# Reading the interface between a minibinder and a DUF3168 protein

The target was a bacterial DUF3168 domain-containing protein, or possibly one domain of it. Its binding site consisted mostly of loops, bordered by stretches of strand and helix, and the binder was a helical minibinder of 90 residues.

Target sequence: MADALESVLDAIATLQGTVSTPSGEKALTHAYDELPESLATYPCFVNVLREEDNFAYQSGARQRSSVTIDMYLCWQPGSGTYADSSRRVWRKAVLDKFGANSSFSGTAITSAIERIAYDEPLRLSETRSYPGIKFELRVTMLASTVELAV

Starting binder sequence: SKEEKYDKFMSKFHDRLSEEKADELNDLIFDYLEKVAKEKGKEYEYIVDVVYDFSDEQMEELDEIREKHYKKEFGEEFSKELKKFKKENQ

Predicted complex (target, then binder):
């Protein structure tokens, strides 16, 4: 059985690959399930694990965890400011797909895109950042069961 | 918009570059962004945000960097398609 977080990251990238290409837009070239050193083609998705909260166990044997994943839909450097209409139609396409698939076919309990930012480029290094859309995705999943000490 | 159509046109050729040549172009772009940021004397949390402070001339220079690279890699095919694109989108 794969780790729940790894399964969620794989499911996110897979779902990103199924987002319907908006009319007049170029199809997604890649959805990374690991953080790349640089981006070669566009548009593409990059996913960054930002935060993981392990819920304190209340009662019973099951534990839930919540992760926040920053999903970056990226374009070529220097072009993002001129793609406002492209960003808006991709925004809608992403929201529609993720809203219709919030459990990732059972890989997660639920998920939601909680925030969208247009002014927070993906930064891979001090000198490499990529324009696009950041979707903050919150995912609730069952963690591996760990019996809490009293 | 006209700029969005231009970027989409350019991206078709970008996808045909080898990884090495795509990285080479991206480095040229980032070098230019850093040059302009230095000229403006301003620190940017995200270097790509310097484009919001570009003059028309600086934007034209950025466009020329991309066009020159694709012309070098694809030759007359790129030149002909660019000329057609500009005529159709005047």
């Amino acid at each position: 059985m794969a780790d729940a977080l790894e399964s969620v990251l794989d499911a996110i990238a897979t779902l990103q690959g199924t987002v319907s290409t908006p009319s007049g837009e170029k199809a997604l070239t890649h959805a990374y399930d690991e953080l790349p050193e640089s981006l070669a083609t566009y548009p593409c998705f990059v996913n960054v694990l930002r935060e993981e909260d392990n819920f304190a166990y209340q009662s019973g044997a099951r534990q839930r965890s919540s992760v926040t994943i920053d999903m970056y839909l990226c374009w070529q450097p220097g072009s993002g400011t001129y793609a406002d209409s492209s960003r808006r139609v991709w925004r809608k396409a992403v929201l529609d797909k993720f809203g219709a698939n919030s459990s990732f076919s059972g890989t997660a309990i639920t998920s939601a895109i909680e925030r969208i930012a247009y002014d927070e480029p993906l930064r891979l290094s001090e000198t490499r950042s990529y324009p696009g859309i950041k979707f903050e995705l919150r995912v609730t999943m069952l963690a591996s069961t760990v019996e809490l000490a009293v | 918009s006209k700029e969005e159509k231009y970027d989409k046109f350019m991206s078709k050729f970008h996808d045909r570059l080898s990884e090495e040549k795509a990285d080479e172009l991206n480095d040229l772009i980032f070098d230019y962004l850093e040059k302009v940021a230095k000229e403006k004397g301003k620190e940017y949390e995200y270097i790509v945000d310097v484009v919001y402070d570009f003059s028309d001339e600086q934007m034209e220079e950025l466009d020329e960097i991309r066009e020159k690279h694709y012309k070098k890699e694809f030759g007359e095919e790129f030149s002909k398609e660019l000329k057609k694109f500009k005529k159709e989108n005047q």

All structures and binding outcomes here were computed rather than measured. Each design was made from the best one so far, the incumbent, and compared with it. Substitution positions always refer to the binder.

## Helices 1, 2 and 4 and the target's loops

The first design combined M to F at position 59 with R to Q at position 66, both in helix 4. Binder M59 had no lasting target contact, and R66 only grazed target Q76 and S79. With these substitutions, the complex was predicted to be less stable. The model could not place the variant reliably, and the sparse original contacts did not explain the loss.

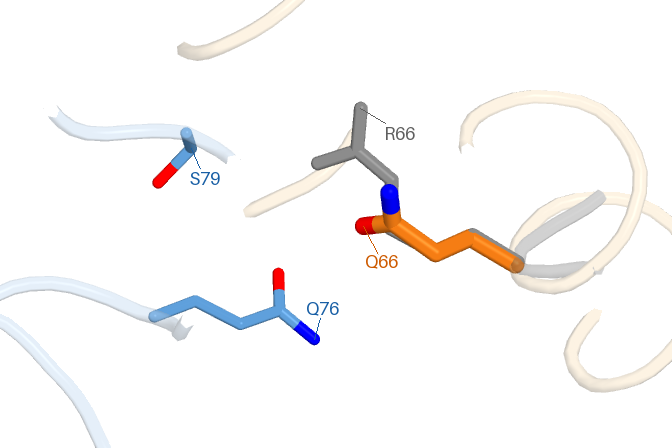
R to Q at position 66, overlaid on the earlier pose near target Q76 and S79, with the old side chain gray, the new one orange and target residues blue. Dashes in these pictures mark polar contacts in a single prediction; a bond that most other predictions lack is treated as absent in the text.

In helix 1, S to D at position 11 came with H to N at position 14. Binder S11 had brushed target K26, while H14 hydrogen-bonded to the backbone of target A40 and rested against Y42. Edited this way, the binder was expected to bind far more strongly, and it became the incumbent.

Binder D11 now lay against target K26, and N14 kept the backbone bond without touching target Y42. Binder N26 also switched its hydrogen bond from target Y42 to Y130. An acidic group beside a lysine plausibly helped, as might a smaller residue at position 14, but neither substitution was tested alone.

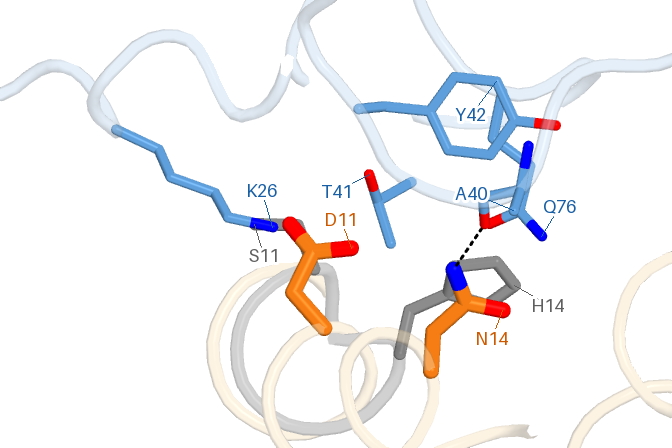
S to D at position 11 and H to N at position 14, with target K26, A40 and Y42.

The next design paired D to S at position 15, in helix 1, with D to A at position 27, in helix 2. These aspartates had formed salt bridges with target K26 and R128, respectively. The model indicated that the pair greatly weakened the interface. No dependable bound arrangement emerged. Removing negative charge opposite basic residues was a likely cause, though the share of each substitution was unknown.

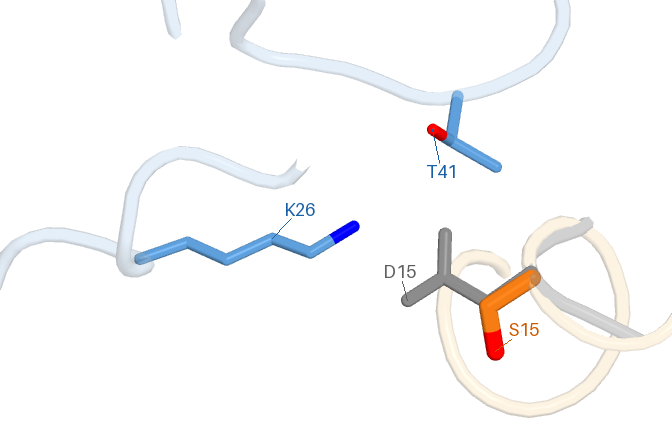
D to S at position 15, overlaid on the earlier pose beside target K26 and T41.

Back in helix 4, R to Y at position 66 accompanied Y to I at position 70. In the incumbent, R66 hydrogen-bonded to target Q76, which binder Y70 touched lightly. For predicted binding, the combination was highly detrimental. Its placement was uncertain. Tyrosine may have failed to reproduce arginine's flexible reach, or isoleucine may have disturbed the helix.

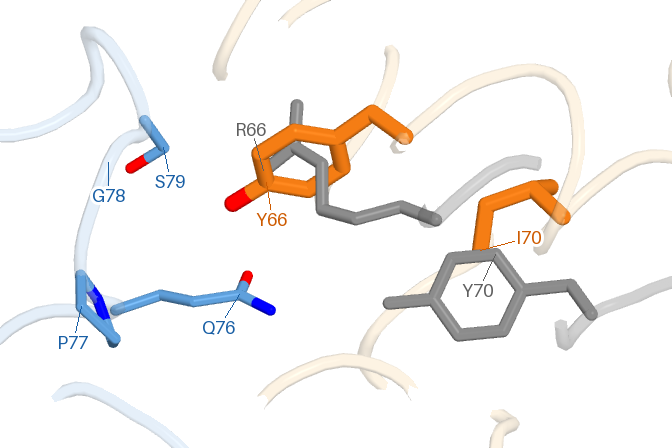
R to Y at position 66 and Y to I at position 70, near target Q76 through S79.

D to W at position 7 replaced a helix 1 residue that had only skimmed target S79. Compared with the incumbent, this variant ranked lower for predicted binding. The tryptophan spread across target Q76, G78, S79 and Y82, but binder I47 and V48 lost their backbone hydrogen bonds to target S129, and binder N26 returned from target Y130 to Y42. The large ring seemed to gain local packing at the expense of fit elsewhere.

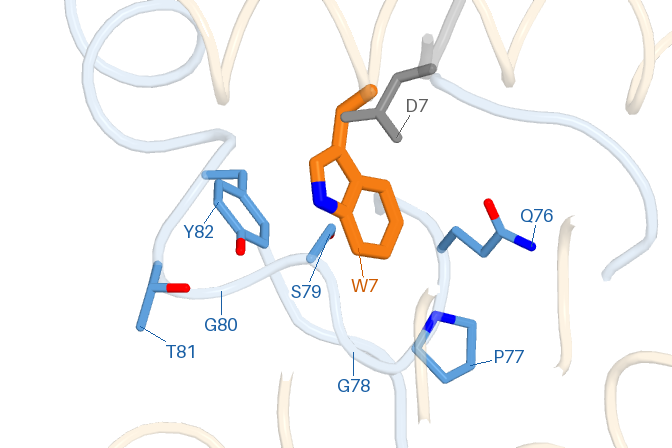
D to W at position 7, with the target stretch from Q76 to Y82.

## Helices 2 and 3 and the surface around target R128

D to W at position 23 changed a helix 2 residue that hydrogen-bonded to target S38 and formed a salt bridge with target R128. Once the binder acquired it, the computed complex was much less stable. The model found no convincing way to seat the variant. A bulky, neutral ring cannot replace a carboxylate's pairing with arginine, which probably mattered here.

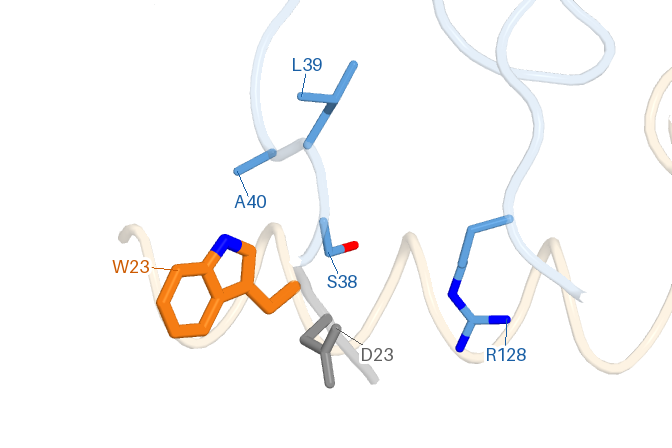
D to W at position 23, with target S38, L39, A40 and R128.

Farther along helix 2 came F to M at position 30. The phenylalanine had nestled against target P77, T127, R128, S129 and Y130. With this substitution, the binder was predicted to bind far less strongly. Its new contacts could not be trusted, but a flexible methionine presumably lacked the broad, rigid face that suited this patch.

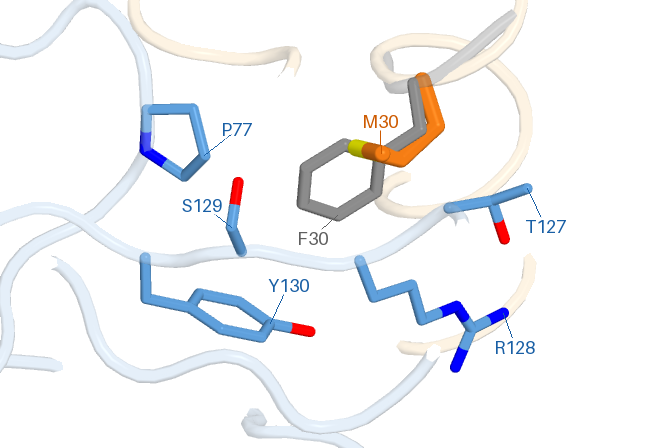
F to M at position 30, overlaid on the earlier pose with target P77 and T127 through Y130.

Another design joined D to K at position 23 with V to Y at position 51, in helix 3. Binder D23 had engaged target S38 and R128, and V51 lay against target G78. According to the model, the interface became much weaker. Binder K23 scarcely reached target S38, while Y51 kept the packing on target G78 and added a hydrogen bond to its backbone. Binder V48 lost contact with target P131. Reversing the charge near an arginine may have outweighed the new bond, although the tyrosine could also have contributed.

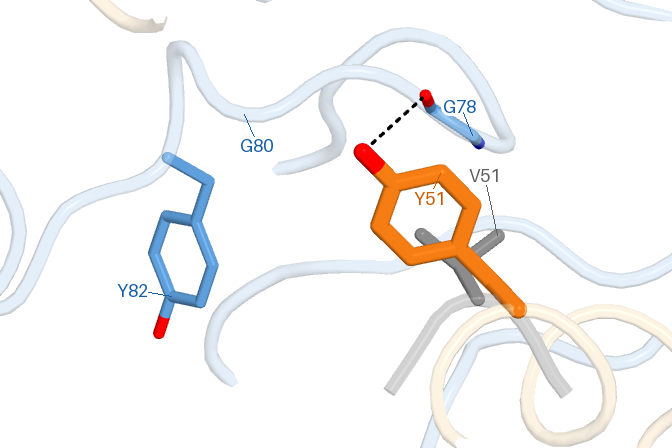
V to Y at position 51, with target G78, G80 and Y82.

D to T at position 23 was then combined with Y to R at position 46, in the loop before helix 3. The aspartate had held target S38 and R128, and the tyrosine leaned on target P121 and S129. For modelled binding, the pair was strongly detrimental.

The binder adopted a different pose. Its T23 grazed target G99 and A100, while its R46 formed salt bridges with target E51 and D53 but sat near the like-charged R138. These contacts lay outside the original site, suggesting that the pair had undermined the original fit.

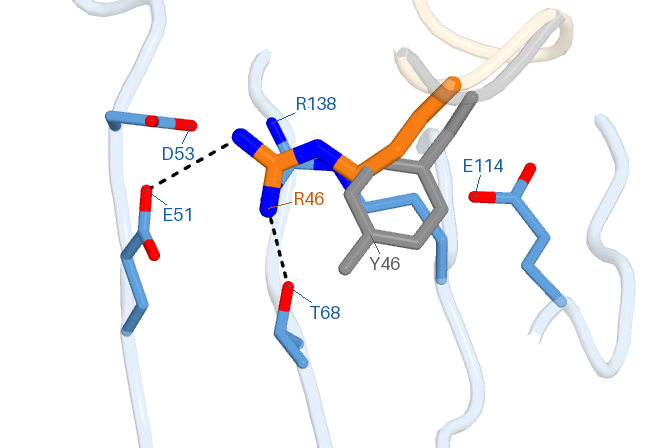
Y to R at position 46, with the old binder overlaid on the new pose near target E51, D53, T68, E114 and R138.

In the same loop, E to P at position 45 replaced a residue that made a backbone hydrogen bond with target R123. Against the incumbent, the variant ranked far lower for predicted binding. The model did not settle on a bound position. Proline lacks a backbone amide hydrogen and restricts the chain's shape, so it may have spoiled the loop's alignment with the target strand.

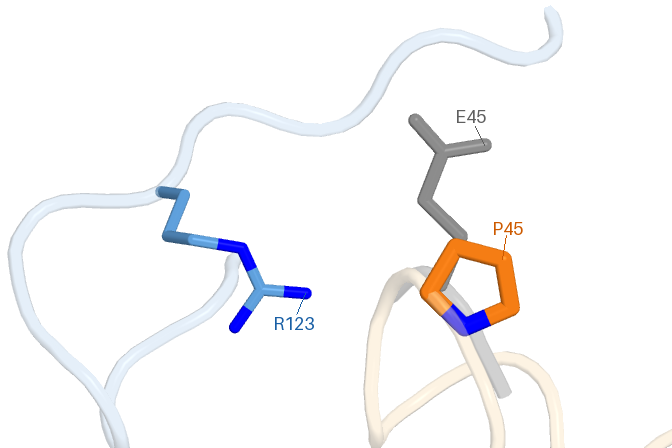
E to P at position 45, with target R123.

## The flanks near target G78 and E25

In helix 4, M to H at position 59 came with L to T at position 62. Both old residues lightly touched target G78, and the leucine also brushed target P77. With both substitutions, the complex was expected to be far less stable.

Binder H59 grazed target G80, and T62 hydrogen-bonded to the backbone of target G78. However, binder N26, Y46 and I47 lost interactions with target Y130, P121 and S129, respectively. Making these hydrophobic positions polar may have altered how the binder's helices sat together.

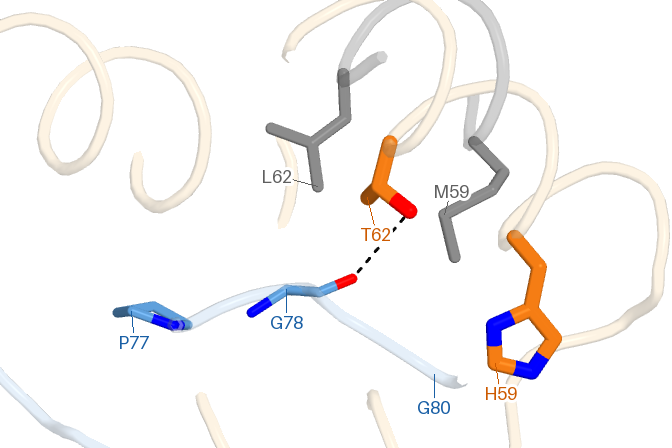
M to H at position 59 and L to T at position 62, with target P77, G78 and G80.

E to K at position 4 reversed a charge in helix 1, where the incumbent's glutamate had no persistent target partner. So edited, the binder was predicted to bind more strongly. Binder K4 formed a salt bridge with target E25, suggesting that an unhelpful negative charge had become an attraction. This design became the incumbent, carrying K4 along with D11 and N14.

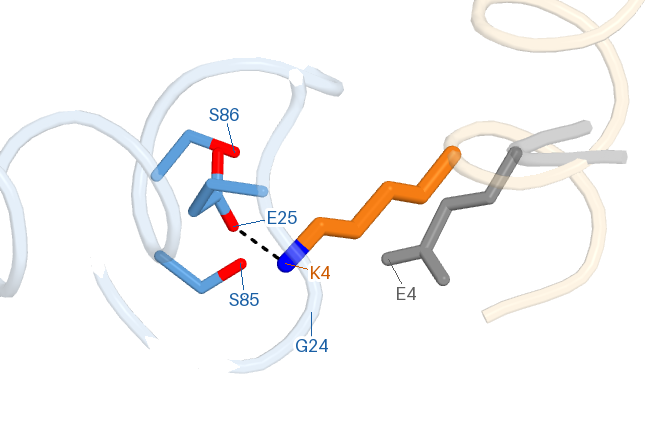
E to K at position 4, with target G24, E25, S85 and S86.

One helical turn away, K to E at position 8 replaced a lysine that hydrogen-bonded to the backbone of target G24. The model judged the interface about as strong as before, and the incumbent stayed. Binder E8 made only glancing contact, but K4 took over the bond to target G24, which may have compensated.

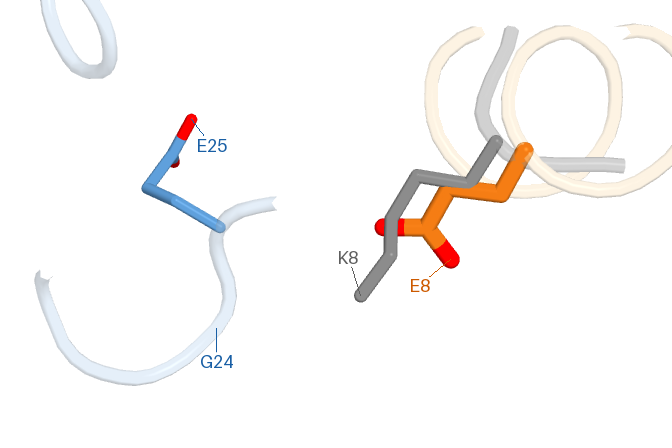
K to E at position 8, with target G24 and E25.

K to L at position 4 was paired with D to Q at position 23. The old residues formed salt bridges with target E25 and R128, respectively, and the aspartate also bonded to target S38. For computed binding, this was very detrimental. Binder L4 merely brushed target E25 and S86, while Q23 retained only the hydrogen bond. A salt bridge that the incumbent's D11 made with target K26 also disappeared. Lost charge pairing was the likely cause, though neither substitution was isolated.

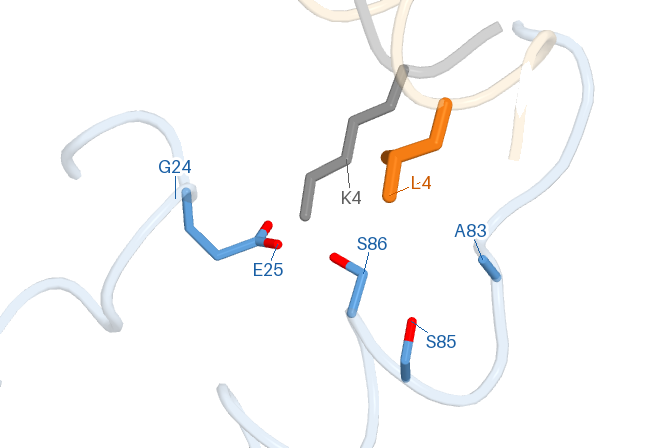
K to L at position 4, with target G24, E25, A83, S85 and S86.

## The patch around target P77 and Y130

N to Q at position 26, in helix 2, came with L to M at position 62. Binder N26 hydrogen-bonded to the backbone of target L39 and both bonded to and rested against target Y130. Binder L62 skimmed target P77 and G78. Measured only by prediction against the incumbent, the variant ranked far lower for binding.

Binder Q26 kept the same interactions, and M62 settled against target G78. Yet binder I29 and R66 lost their interactions with target Q76, and binder I47 lost its backbone bond to target S129. Either longer side chain may have nudged neighbouring parts out of place.

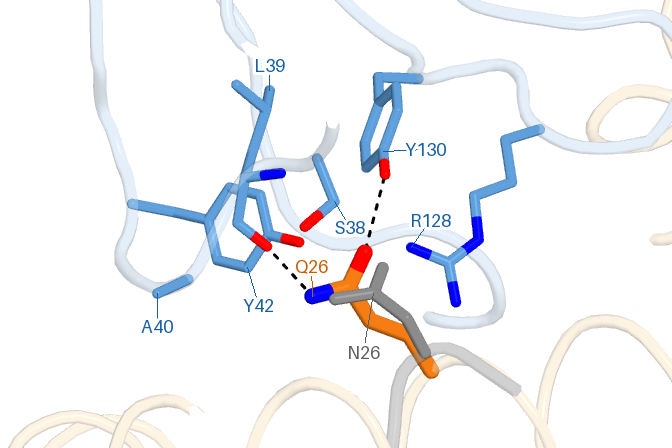
N to Q at position 26, with target L39, Y42 and Y130.

F to I at position 30 replaced the ring lying against target P77, R128, S129 and Y130. With isoleucine there, the modelled complex was much less stable. The binder shifted, and I30 reached only target P77. Binder N26 lost its bond to target Y130, and the E45 and Y46 loop lost interactions with target R123. A shorter, branched side chain apparently could not span the patch.

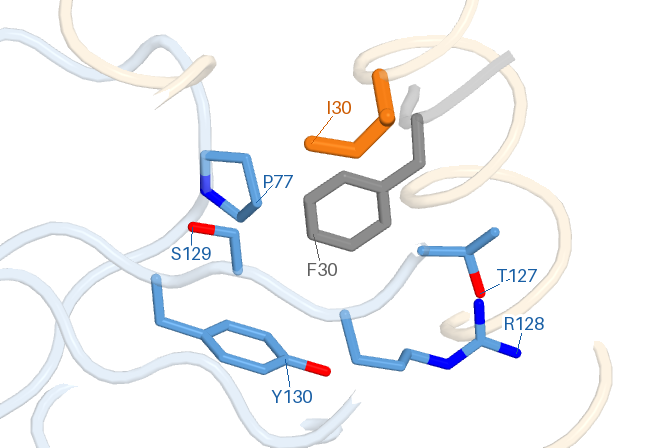
F to I at position 30, with target P77 and T127 through Y130.

F to V at position 30 put a smaller side chain in place of that same ring and its packing. Changed in this way, the binder was expected to bind far less strongly. No reliable placement emerged. Together with methionine and isoleucine, valine suggested that hydrophobicity alone could not replace phenylalanine's size and flat shape.

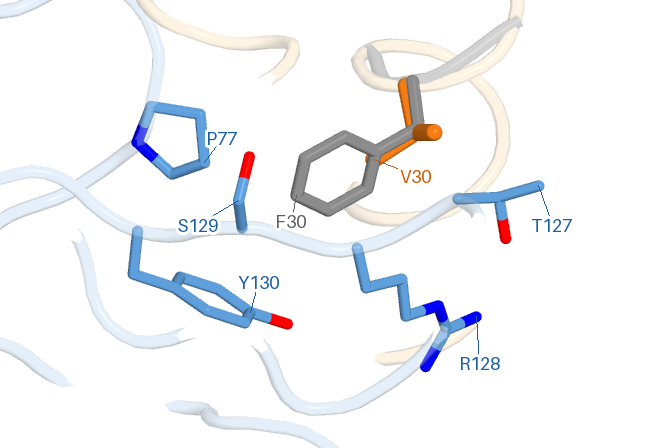
F to V at position 30, overlaid on the earlier pose with target P77 and T127 through Y130.

## The interface as a whole

The best design carried E to K at position 4, S to D at position 11 and H to N at position 14. It ranked far above the start for predicted binding, with a confidently modelled interface.

Final binder sequence: SKEKKYDKFMDKFNDRLSEEKADELNDLIFDYLEKVAKEKGKEYEYIVDVVYDFSDEQMEELDEIREKHYKKEFGEEFSKELKKFKKENQ

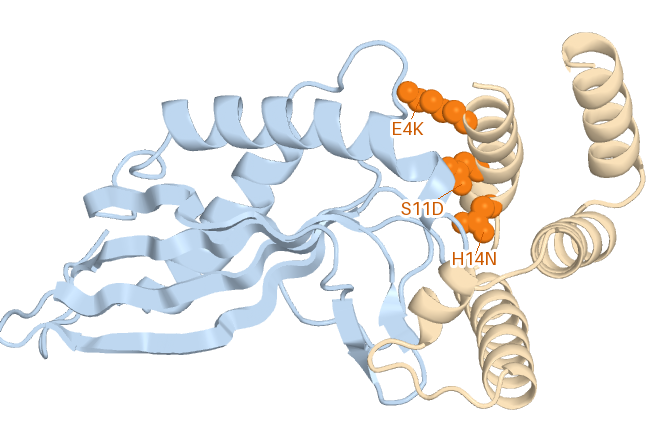
The final complex, with the target pale blue, the binder pale orange and side chains that differ from the start as orange spheres.

The predictions favored complementary charges: binder K4 opposite target E25, binder D11 and D15 around target K26, and binder D23 and D27 beside target R128. They favored phenylalanine at position 30, with binder I29, Y46, V48 and V51 providing further packing. Compact asparagines at positions 14 and 26 reached the target's backbone, and binder R66 bonded to target Q76, although these positions were only changed in pairs. Backbone hydrogen bonds from binder E45, I47 and V48 held target R123 and S129, while position 8 tolerated a charge reversal when K4 was present.

The predictions argued against removing the interface aspartates, replacing the ring at position 30 with an aliphatic side chain, or introducing proline at position 45 or tryptophan at position 7. No design that altered helix 4 improved. Above all, they favored adding contacts that left the backbone bonds to target S129 undisturbed.